# Side-chain replacements in a minibinder for YbgC

The target is the bacterial acyl-CoA thioester hydrolase YbgC.

Target sequence: MAEPRVFEHPVTVGPRDIDRMGHVNNVVYLRYAQDAAVAHWKAVVTGELAEALLWVARRHEIDYLKPALPGDELVARTWVGMADGATFERFVEILRPSDDRLLTKVRTLWVAVDPRSHRPRRIPEAMVRLFEEWSGSGVADGGDGG

Starting binder sequence: MELIIYDEEGNEYRIILHHNPEEETVVVIFDGTKLFKNVEELLDLLEKNGVTFTWESYMRGEIEYKPQ

Folding the sequences together gives this model.
Amino acid sequence: MAEPRVFEHPVTVGPRDIDRMGHVNNVVYLRYAQDAAVAHWKAVVTGELAEALLWVARRHEIDYLKPALPGDELVARTWVGMADGATFERFVEILRPSDDRLLTKVRTLWVAVDPRSHRPRRIPEAMVRLFEEWSGSGVADGGDGG
Amino acid sequence: MELIIYDEEGNEYRIILHHNPEEETVVVIFDGTKLFKNVEELLDLLEKNGVTFTWESYMRGEIEYKPQ
């Protein structure tokens, strides 16, 4: 069957990301995951719909499989999962293409909140549909170009 | 391993570490009763509570913790 489209985002490992043991600090992988999520969001949602919500994280689950080292060139692959009420599931995988190694898997539960009240609010179905359409587009010729 | 830390408003956050030495993997879960606005907020919370992670401590199933 056709595979869902996945958003890819380059990851630049900076010198401040390296801990005293010479590896990327484990918590920094969350920043990489957030950056990829933000980039995907901006590619899919624009205009008044994008301004209607803020996102806050309720839960991060991180599987650390292999460490990243200084100089590694990495890619974050991200996609969304289930939307339920105010909650939107997001997955990120961080990979090292040079040796085809999966380094980290992240699952985040994002909660939509009203920008003024900061209370959780239902995710508009139009927004969920935009992500479904983006994921299901499977456009081999490059889509909308971002 | 499980740590419970608090922000300045008294909101509780749970950090759960599952170490699987047979598979040499570690799962870390950050779960809070109050929502994080972004990863920077989470990182600030960890730093203020003296929580740090290194690859080596994760491989031992440990979180380095020095409460304020």

All structures and binding changes here come from computational prediction, not from measurement.

## p.Trp55Tyr

Can tyrosine stand in for binder Trp55, which rests against target His23, Lys66 and Pro67?

The replacement is predicted to be harmless but brings no gain, so the starting design remains the current lead. Tyr55 loses Lys66 while keeping His23 and Pro67, which suggests that a smaller aromatic ring covers enough of this patch.

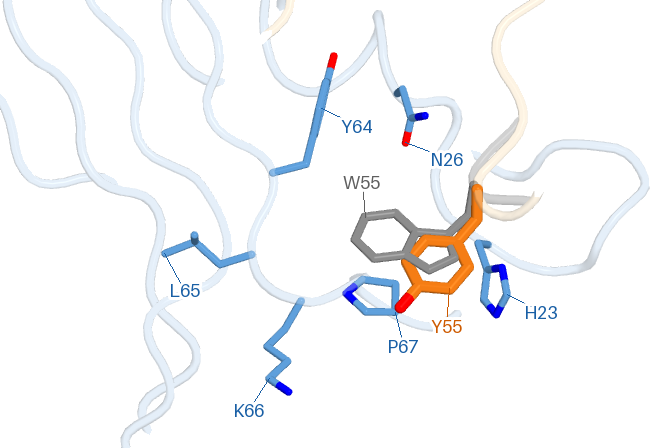
Binder p.Trp55Tyr, with the old side chain gray, the new one orange, and target residues including His23, Lys66 and Pro67 blue. Dashes in these pictures mark polar contacts in a single prediction; only those that persist from model to model count as bonds in the text.

## p.Val39Asn

What if asparagine replaces Val39, which sits in the binder's first helix against target Leu30, Arg31 and Gln34?

This is predicted to be harmful, and valine stays. The candidate cannot be placed reliably on the target, so its contacts are unknown. Burying a polar amide beside Leu30 is a plausible cost.

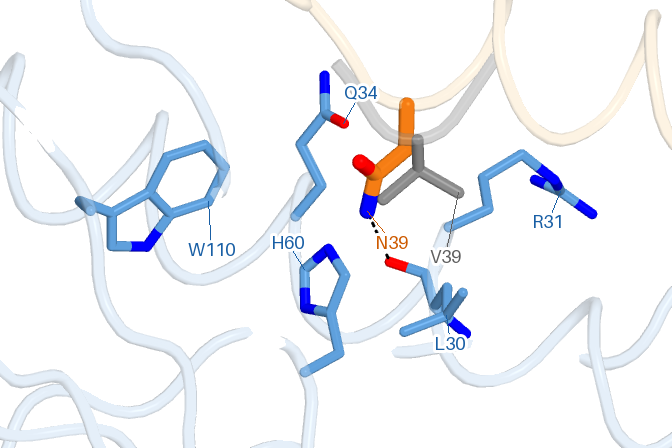
Binder p.Val39Asn with target Leu30, Arg31 and Gln34.

## p.Leu35Pro

How does proline fare in place of binder Leu35, a loop residue touching target Val56, Arg58 and Val111?

Proline is predicted to be helpful, and this candidate becomes the current lead. Pro35 still meets Val56 and Arg58 but gives up Val111, so contacts do not explain the gain. Its ring restricts the backbone and may hold the loop in a suitable shape.

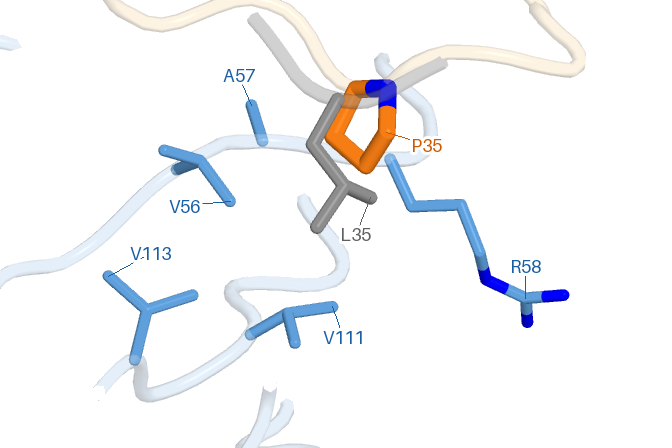
Binder p.Leu35Pro with target Val56, Arg58 and Val111.

## p.Val27Arg

What happens when arginine replaces Val27, which lies on the binder's third strand against target Asp63?

The change is predicted to be very helpful and is carried forward. Arg27 stays against Asp63 and now forms a salt bridge with it. The likely benefit is that the target's carboxylate gains a polar partner where valine offers only hydrocarbon.

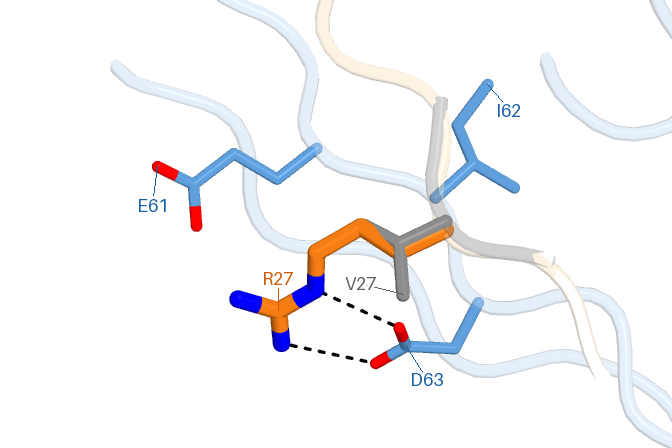
Binder p.Val27Arg with target Glu61, Ile62 and Asp63.

## p.Val26Ala and p.Glu40Asp

Binder Val26 shares a backbone hydrogen bond with target Tyr64, and binder Glu40 forms a salt bridge with target Arg31. What comes of shortening them to alanine and aspartate?

Together they are predicted to be harmless, leaving the current lead as it is. Both interactions survive, probably because one uses only backbone and the other keeps its charge. Binder Arg27 also gains a salt bridge to target Glu61, without evident benefit.

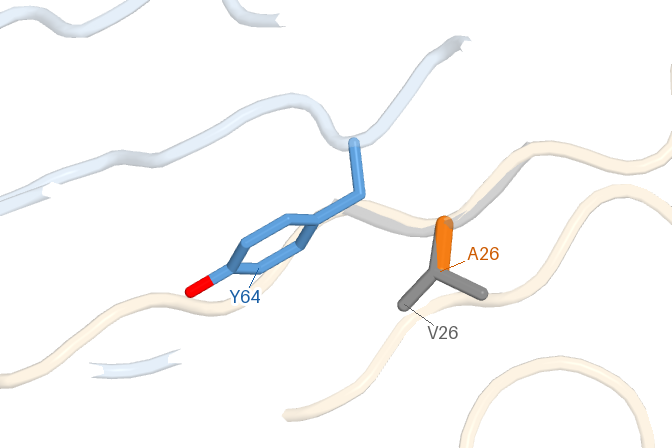
Binder p.Val26Ala with target Tyr64.

## p.Asp31Glu

Does it matter if glutamate replaces binder Asp31, a third-strand residue salt-bridged to target Arg59?

The longer acid is predicted to be harmless, with no advantage, and is not adopted here. Glu31 lies against Arg59 and keeps the bridge. The flexible arginine can apparently accommodate either length.

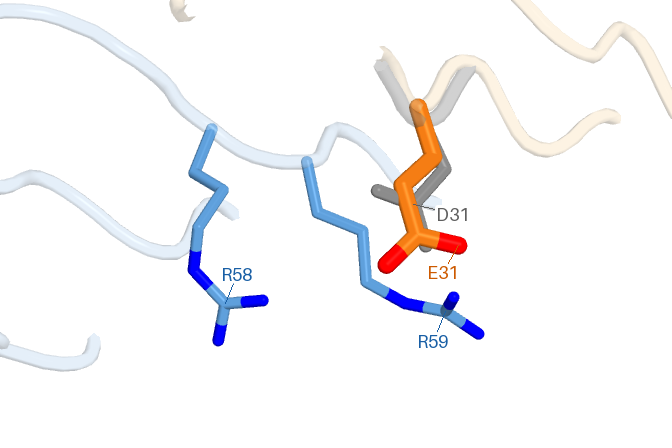
Binder p.Asp31Glu with target Arg58 and Arg59.

## p.Val26Ala and p.Leu43Met

What if binder Val26, backbone-paired with target Tyr64, becomes alanine while binder Leu43, in the first helix against target Val27, becomes methionine?

The pair is predicted to be helpful, and both enter the current lead. Each position keeps its contact. Elsewhere, binder Arg27 gains a salt bridge to target Glu61, and binder Glu40 loses its bridge to target Arg31. Flexible methionine may fit the target helix better, but neither replacement is tested alone, so the credit stays with the pair.

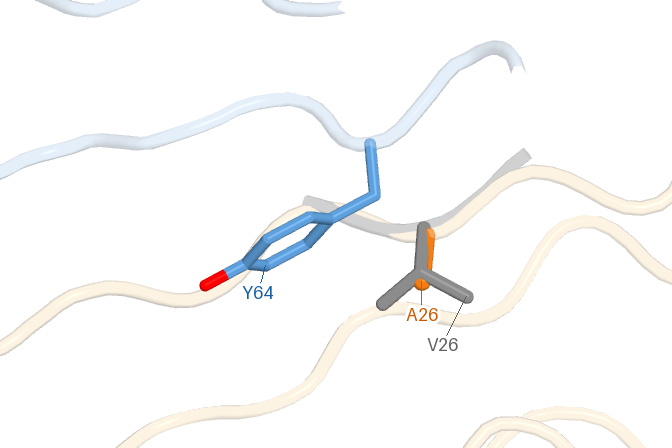
Binder p.Val26Ala beside target Tyr64.

## p.Ile29Lys

How does lysine do in place of binder Ile29, which reaches from the third strand to target Arg59 and Glu61?

It is predicted to be very harmful, so isoleucine is retained. No dependable bound arrangement emerges. Although lysine could in principle pair with Glu61, a positive charge so near target Arg59 and binder Arg27 may be repelled.

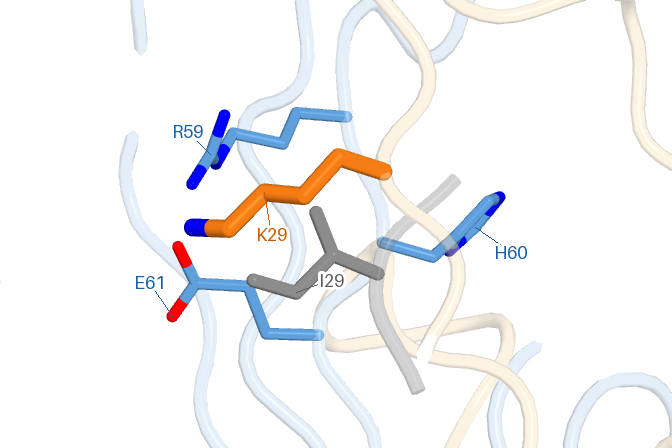
Binder p.Ile29Lys, overlaid on the earlier design's pose, with target Arg59, His60 and Glu61.

## p.Asp31Glu and p.Met43Glu

Binder Asp31 pairs with target Arg59, and binder Met43 leans on target Val27. What if both become glutamate?

This combination is predicted to be harmless, and the current lead stands. Glu31 preserves its salt bridge, while Glu43 still touches Val27 and adds a bridge to target Arg31. The cost of drawing a charged group out of water may offset that new attraction.

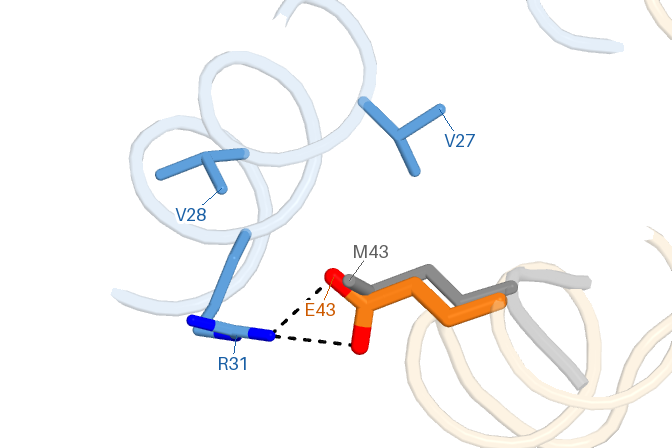
Binder p.Met43Glu with target Val27, Val28 and Arg31.

## p.Val28Ile

What does isoleucine do at binder Val28, which hydrogen-bonds backbone to backbone with target Ile62 and touches target Tyr64?

The extra carbon is predicted to be harmless without improving matters, so valine stays. Ile28 keeps those interactions and adds side-chain contact with Ile62. Valine seems to supply enough hydrophobic surface already.

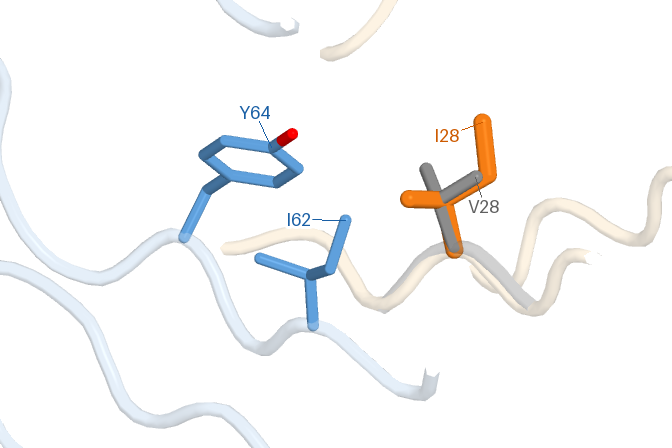
Binder p.Val28Ile with target Ile62 and Tyr64.

## p.Val39Gln

Binder Val39 nestles among target Leu30, Arg31 and Gln34, with a backbone hydrogen bond to the last. How does glutamine compare?

Glutamine is predicted to be harmful and is dropped. It keeps the hydrogen bond and touches target Val27, Leu30 and Arg31. However, binder Glu40 loses its hydrogen bond to target Gln34, and binder Leu46 leaves target Val27. Taken with the asparagine result, this suggests a site suited to a compact, nonpolar side chain.

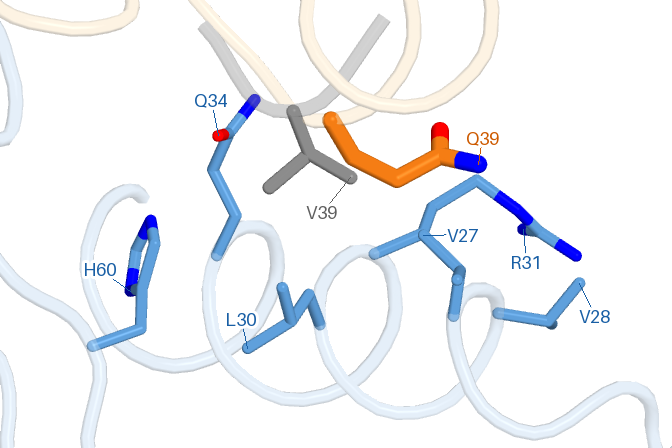
Binder p.Val39Gln with target Val27, Leu30, Arg31 and Gln34.

## p.Leu42Lys

What if lysine replaces binder Leu42, a first-helix residue that only grazes target Leu30 and His60?

The replacement is predicted to be very harmful, and leucine remains. Lys42 settles against Leu30 and hydrogen-bonds to His60, but other interactions lapse: binder Arg27's packing with target Glu61, binder Glu40's bond to target Gln34, and binder Leu46's contact with target Val27. A partly buried charge may be disturbing how the helix sits.

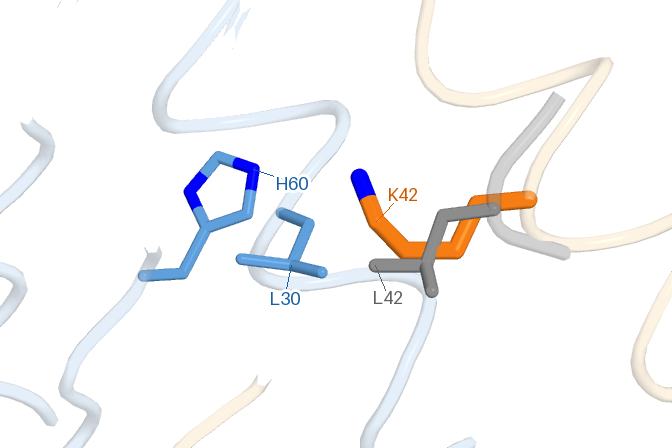
Binder p.Leu42Lys with target Leu30 and His60.

## p.Val28Glu

Can glutamate take over from binder Val28, which pairs with the backbone of target Ile62 and lies against target Tyr64?

This candidate is set aside, as the acid is predicted to be very harmful. Its position on the target is too uncertain to assign contacts. Since valine and isoleucine both serve here, the likely problem is a charge on a hydrophobic patch, perhaps compounded by losing a branched residue that favors strands.

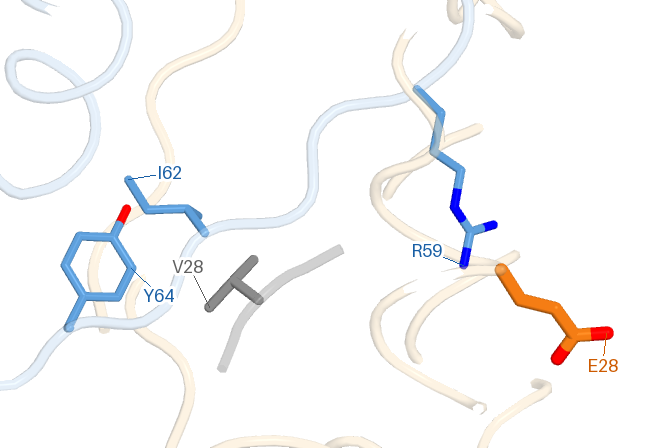
Binder p.Val28Glu, overlaid on the earlier design's pose, with target Arg59, Ile62 and Tyr64.

## p.Asp31Glu and p.Tyr58Thr

Binder Asp31 bridges to target Arg59, while Tyr58 in the binder's second helix touches target Asn26 and Tyr64 and hydrogen-bonds to Asn26. What follows when they become glutamate and threonine?

The two are predicted to be helpful and join the current lead. Glu31 keeps the salt bridge, and Thr58 keeps the hydrogen bond without the ring's packing. Because p.Asp31Glu alone makes little difference in an earlier lead, threonine is the likelier contributor. It may relieve crowding, though the contacts show no clear cause.

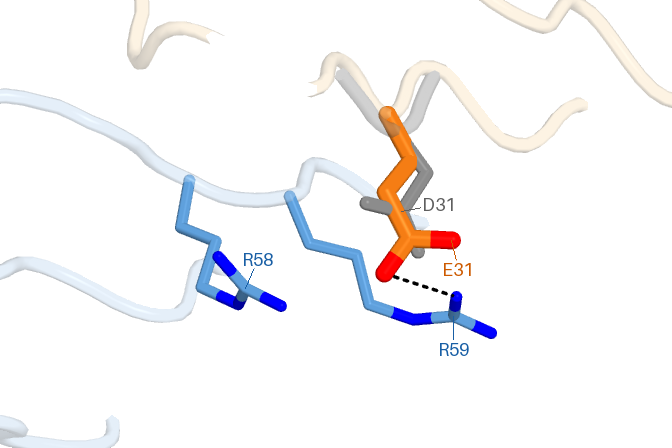
Binder p.Asp31Glu beside target Arg58 and Arg59.

## p.Glu31Asp and p.Leu42Gly

What if binder Glu31, paired with target Arg59, returns to aspartate while binder Leu42, skimming target Leu30 and His60, becomes glycine?

The combination is predicted to be harmful, and neither is kept. Asp31 holds the bridge, but Gly42 makes no consistent target contact. Binder Met43 loses target Val28, while binder Glu64 gains a salt bridge to target Arg20. Since the two acids appear interchangeable, suspicion falls on glycine, which may loosen the helix and its packing.

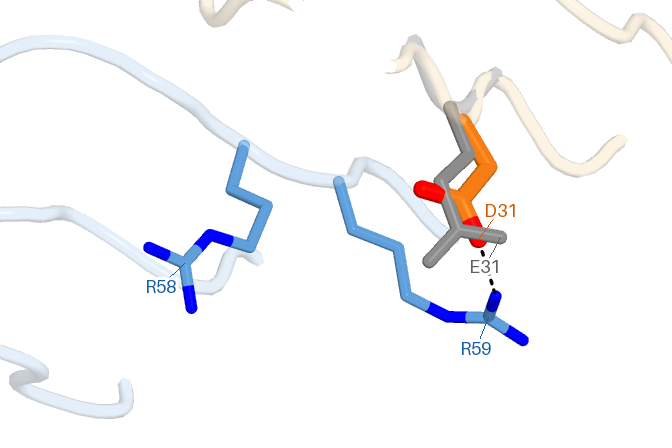
Binder p.Glu31Asp with target Arg58 and Arg59.

## p.Arg27Asn

How does asparagine compare with binder Arg27, which is salt-bridged to target Asp63?

Asparagine is predicted to be harmless but no better, so arginine stays. Asn27 hydrogen-bonds to Asp63 instead. This implies that a polar partner for the carboxylate matters more than a full positive charge.

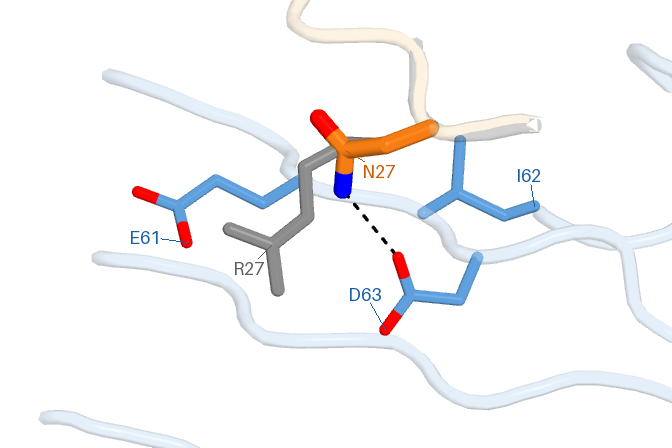
Binder p.Arg27Asn with target Glu61, Ile62 and Asp63.

## p.Thr25Met

What does methionine do in place of binder Thr25, a third-strand residue touching target Leu65?

It is predicted to be harmless, and the current lead is unchanged. Met25 reaches target Asp63 as well as Leu65, and binder Met59 now meets target Tyr64. These added contacts may be too peripheral to matter.

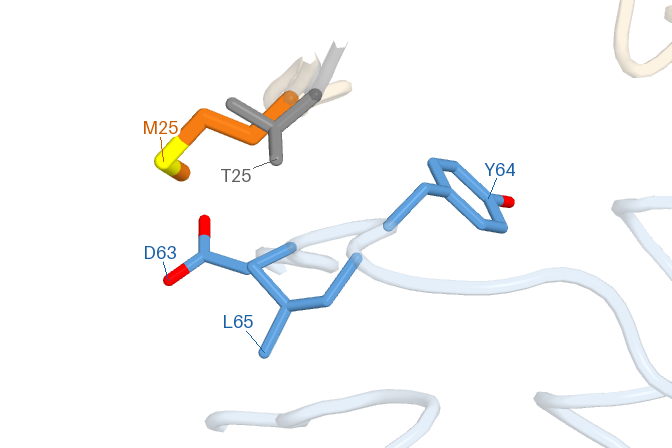
Binder p.Thr25Met with target Asp63, Tyr64 and Leu65.

## p.Arg27Lys and p.Ile29Ala

Binder Arg27 pairs with target Asp63, and binder Ile29 lies across target Arg59 and Glu61. What if they become lysine and alanine?

Jointly they are predicted to be harmless, though neither is carried forward. Lys27 maintains the salt bridge, while Ala29 only brushes target Arg59, His60 and Glu61. Isoleucine's bulk thus looks dispensable, which points to charge or length as the trouble with lysine at position 29.

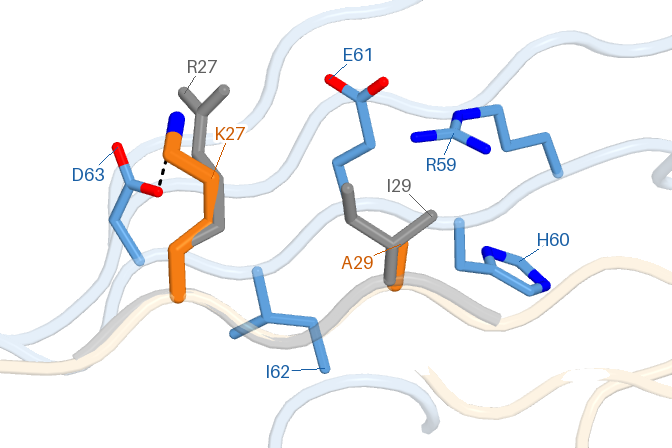
Binder p.Arg27Lys and p.Ile29Ala with target Arg59, Glu61 and Asp63.

## p.Glu56Val

What is the effect of valine at binder Glu56, a second-helix residue that touches target Met21 and hydrogen-bonds to target His23?

Valine is predicted to be harmful, so glutamate is retained. Val56 touches His23, but the hydrogen bond and the Met21 contact disappear. Binder Thr58 also loses its bond to target Asn26, and binder Met43 leaves target Val28. Glutamate's reach and polar tip probably help secure this helix against the target loop.

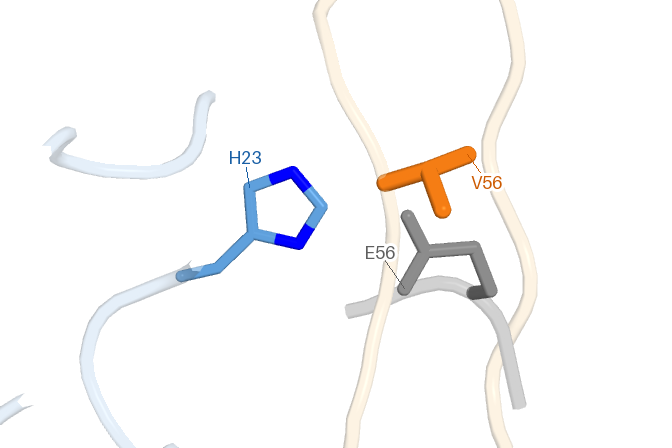
Binder p.Glu56Val with target His23, the old binder overlaid on the new pose.

## The resulting design

Which design comes out on top?

It carries p.Val26Ala, p.Val27Arg, p.Asp31Glu, p.Leu35Pro, p.Leu43Met and p.Tyr58Thr. The set is predicted to be very helpful relative to the start, and the interface is modelled with confidence.

Final binder sequence: MELIIYDEEGNEYRIILHHNPEEETARVIFEGTKPFKNVEELMDLLEKNGVTFTWESTMRGEIEYKPQ

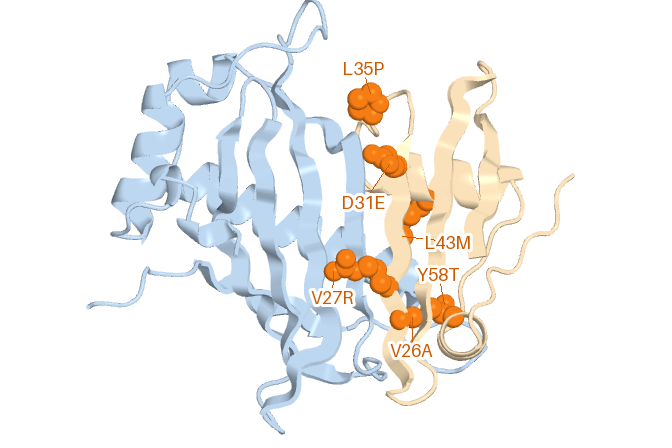
The whole final complex, with the target pale blue, the binder pale orange, and side chains that differ from the start as orange spheres.

## What does YbgC want from a binder?

The predictions favor a binder strand whose positions 26, 28 and 30 pair through the backbone with target Tyr64, Ile62 and His60. Along it, they favor valine or isoleucine at 28, a polar partner for target Asp63 at 27 (arginine, lysine or asparagine), and either acid at 31 facing target Arg59. In the following loop, proline is preferred to leucine at 35.

In the binder's helices, the predictions favor compact, nonpolar Val39, leucine at 42 despite its slight target contact, and hydrogen-bonding residues at 56 and 58 for target His23 and Asn26. Position 43 accepts several side chains that reach target Val27, and either tryptophan or tyrosine serves at 55. Binder Phe30, Phe36, Leu46 and Phe53 also pack against the target, though no candidate varies them.

The predictions argue against glutamate at binder position 28, lysine at 29 or 42, amides at 39, valine at 56 and probably glycine at 42. They also give little reason to add contacts for their own sake, especially when that puts a polar or charged group where a hydrophobic one already fits.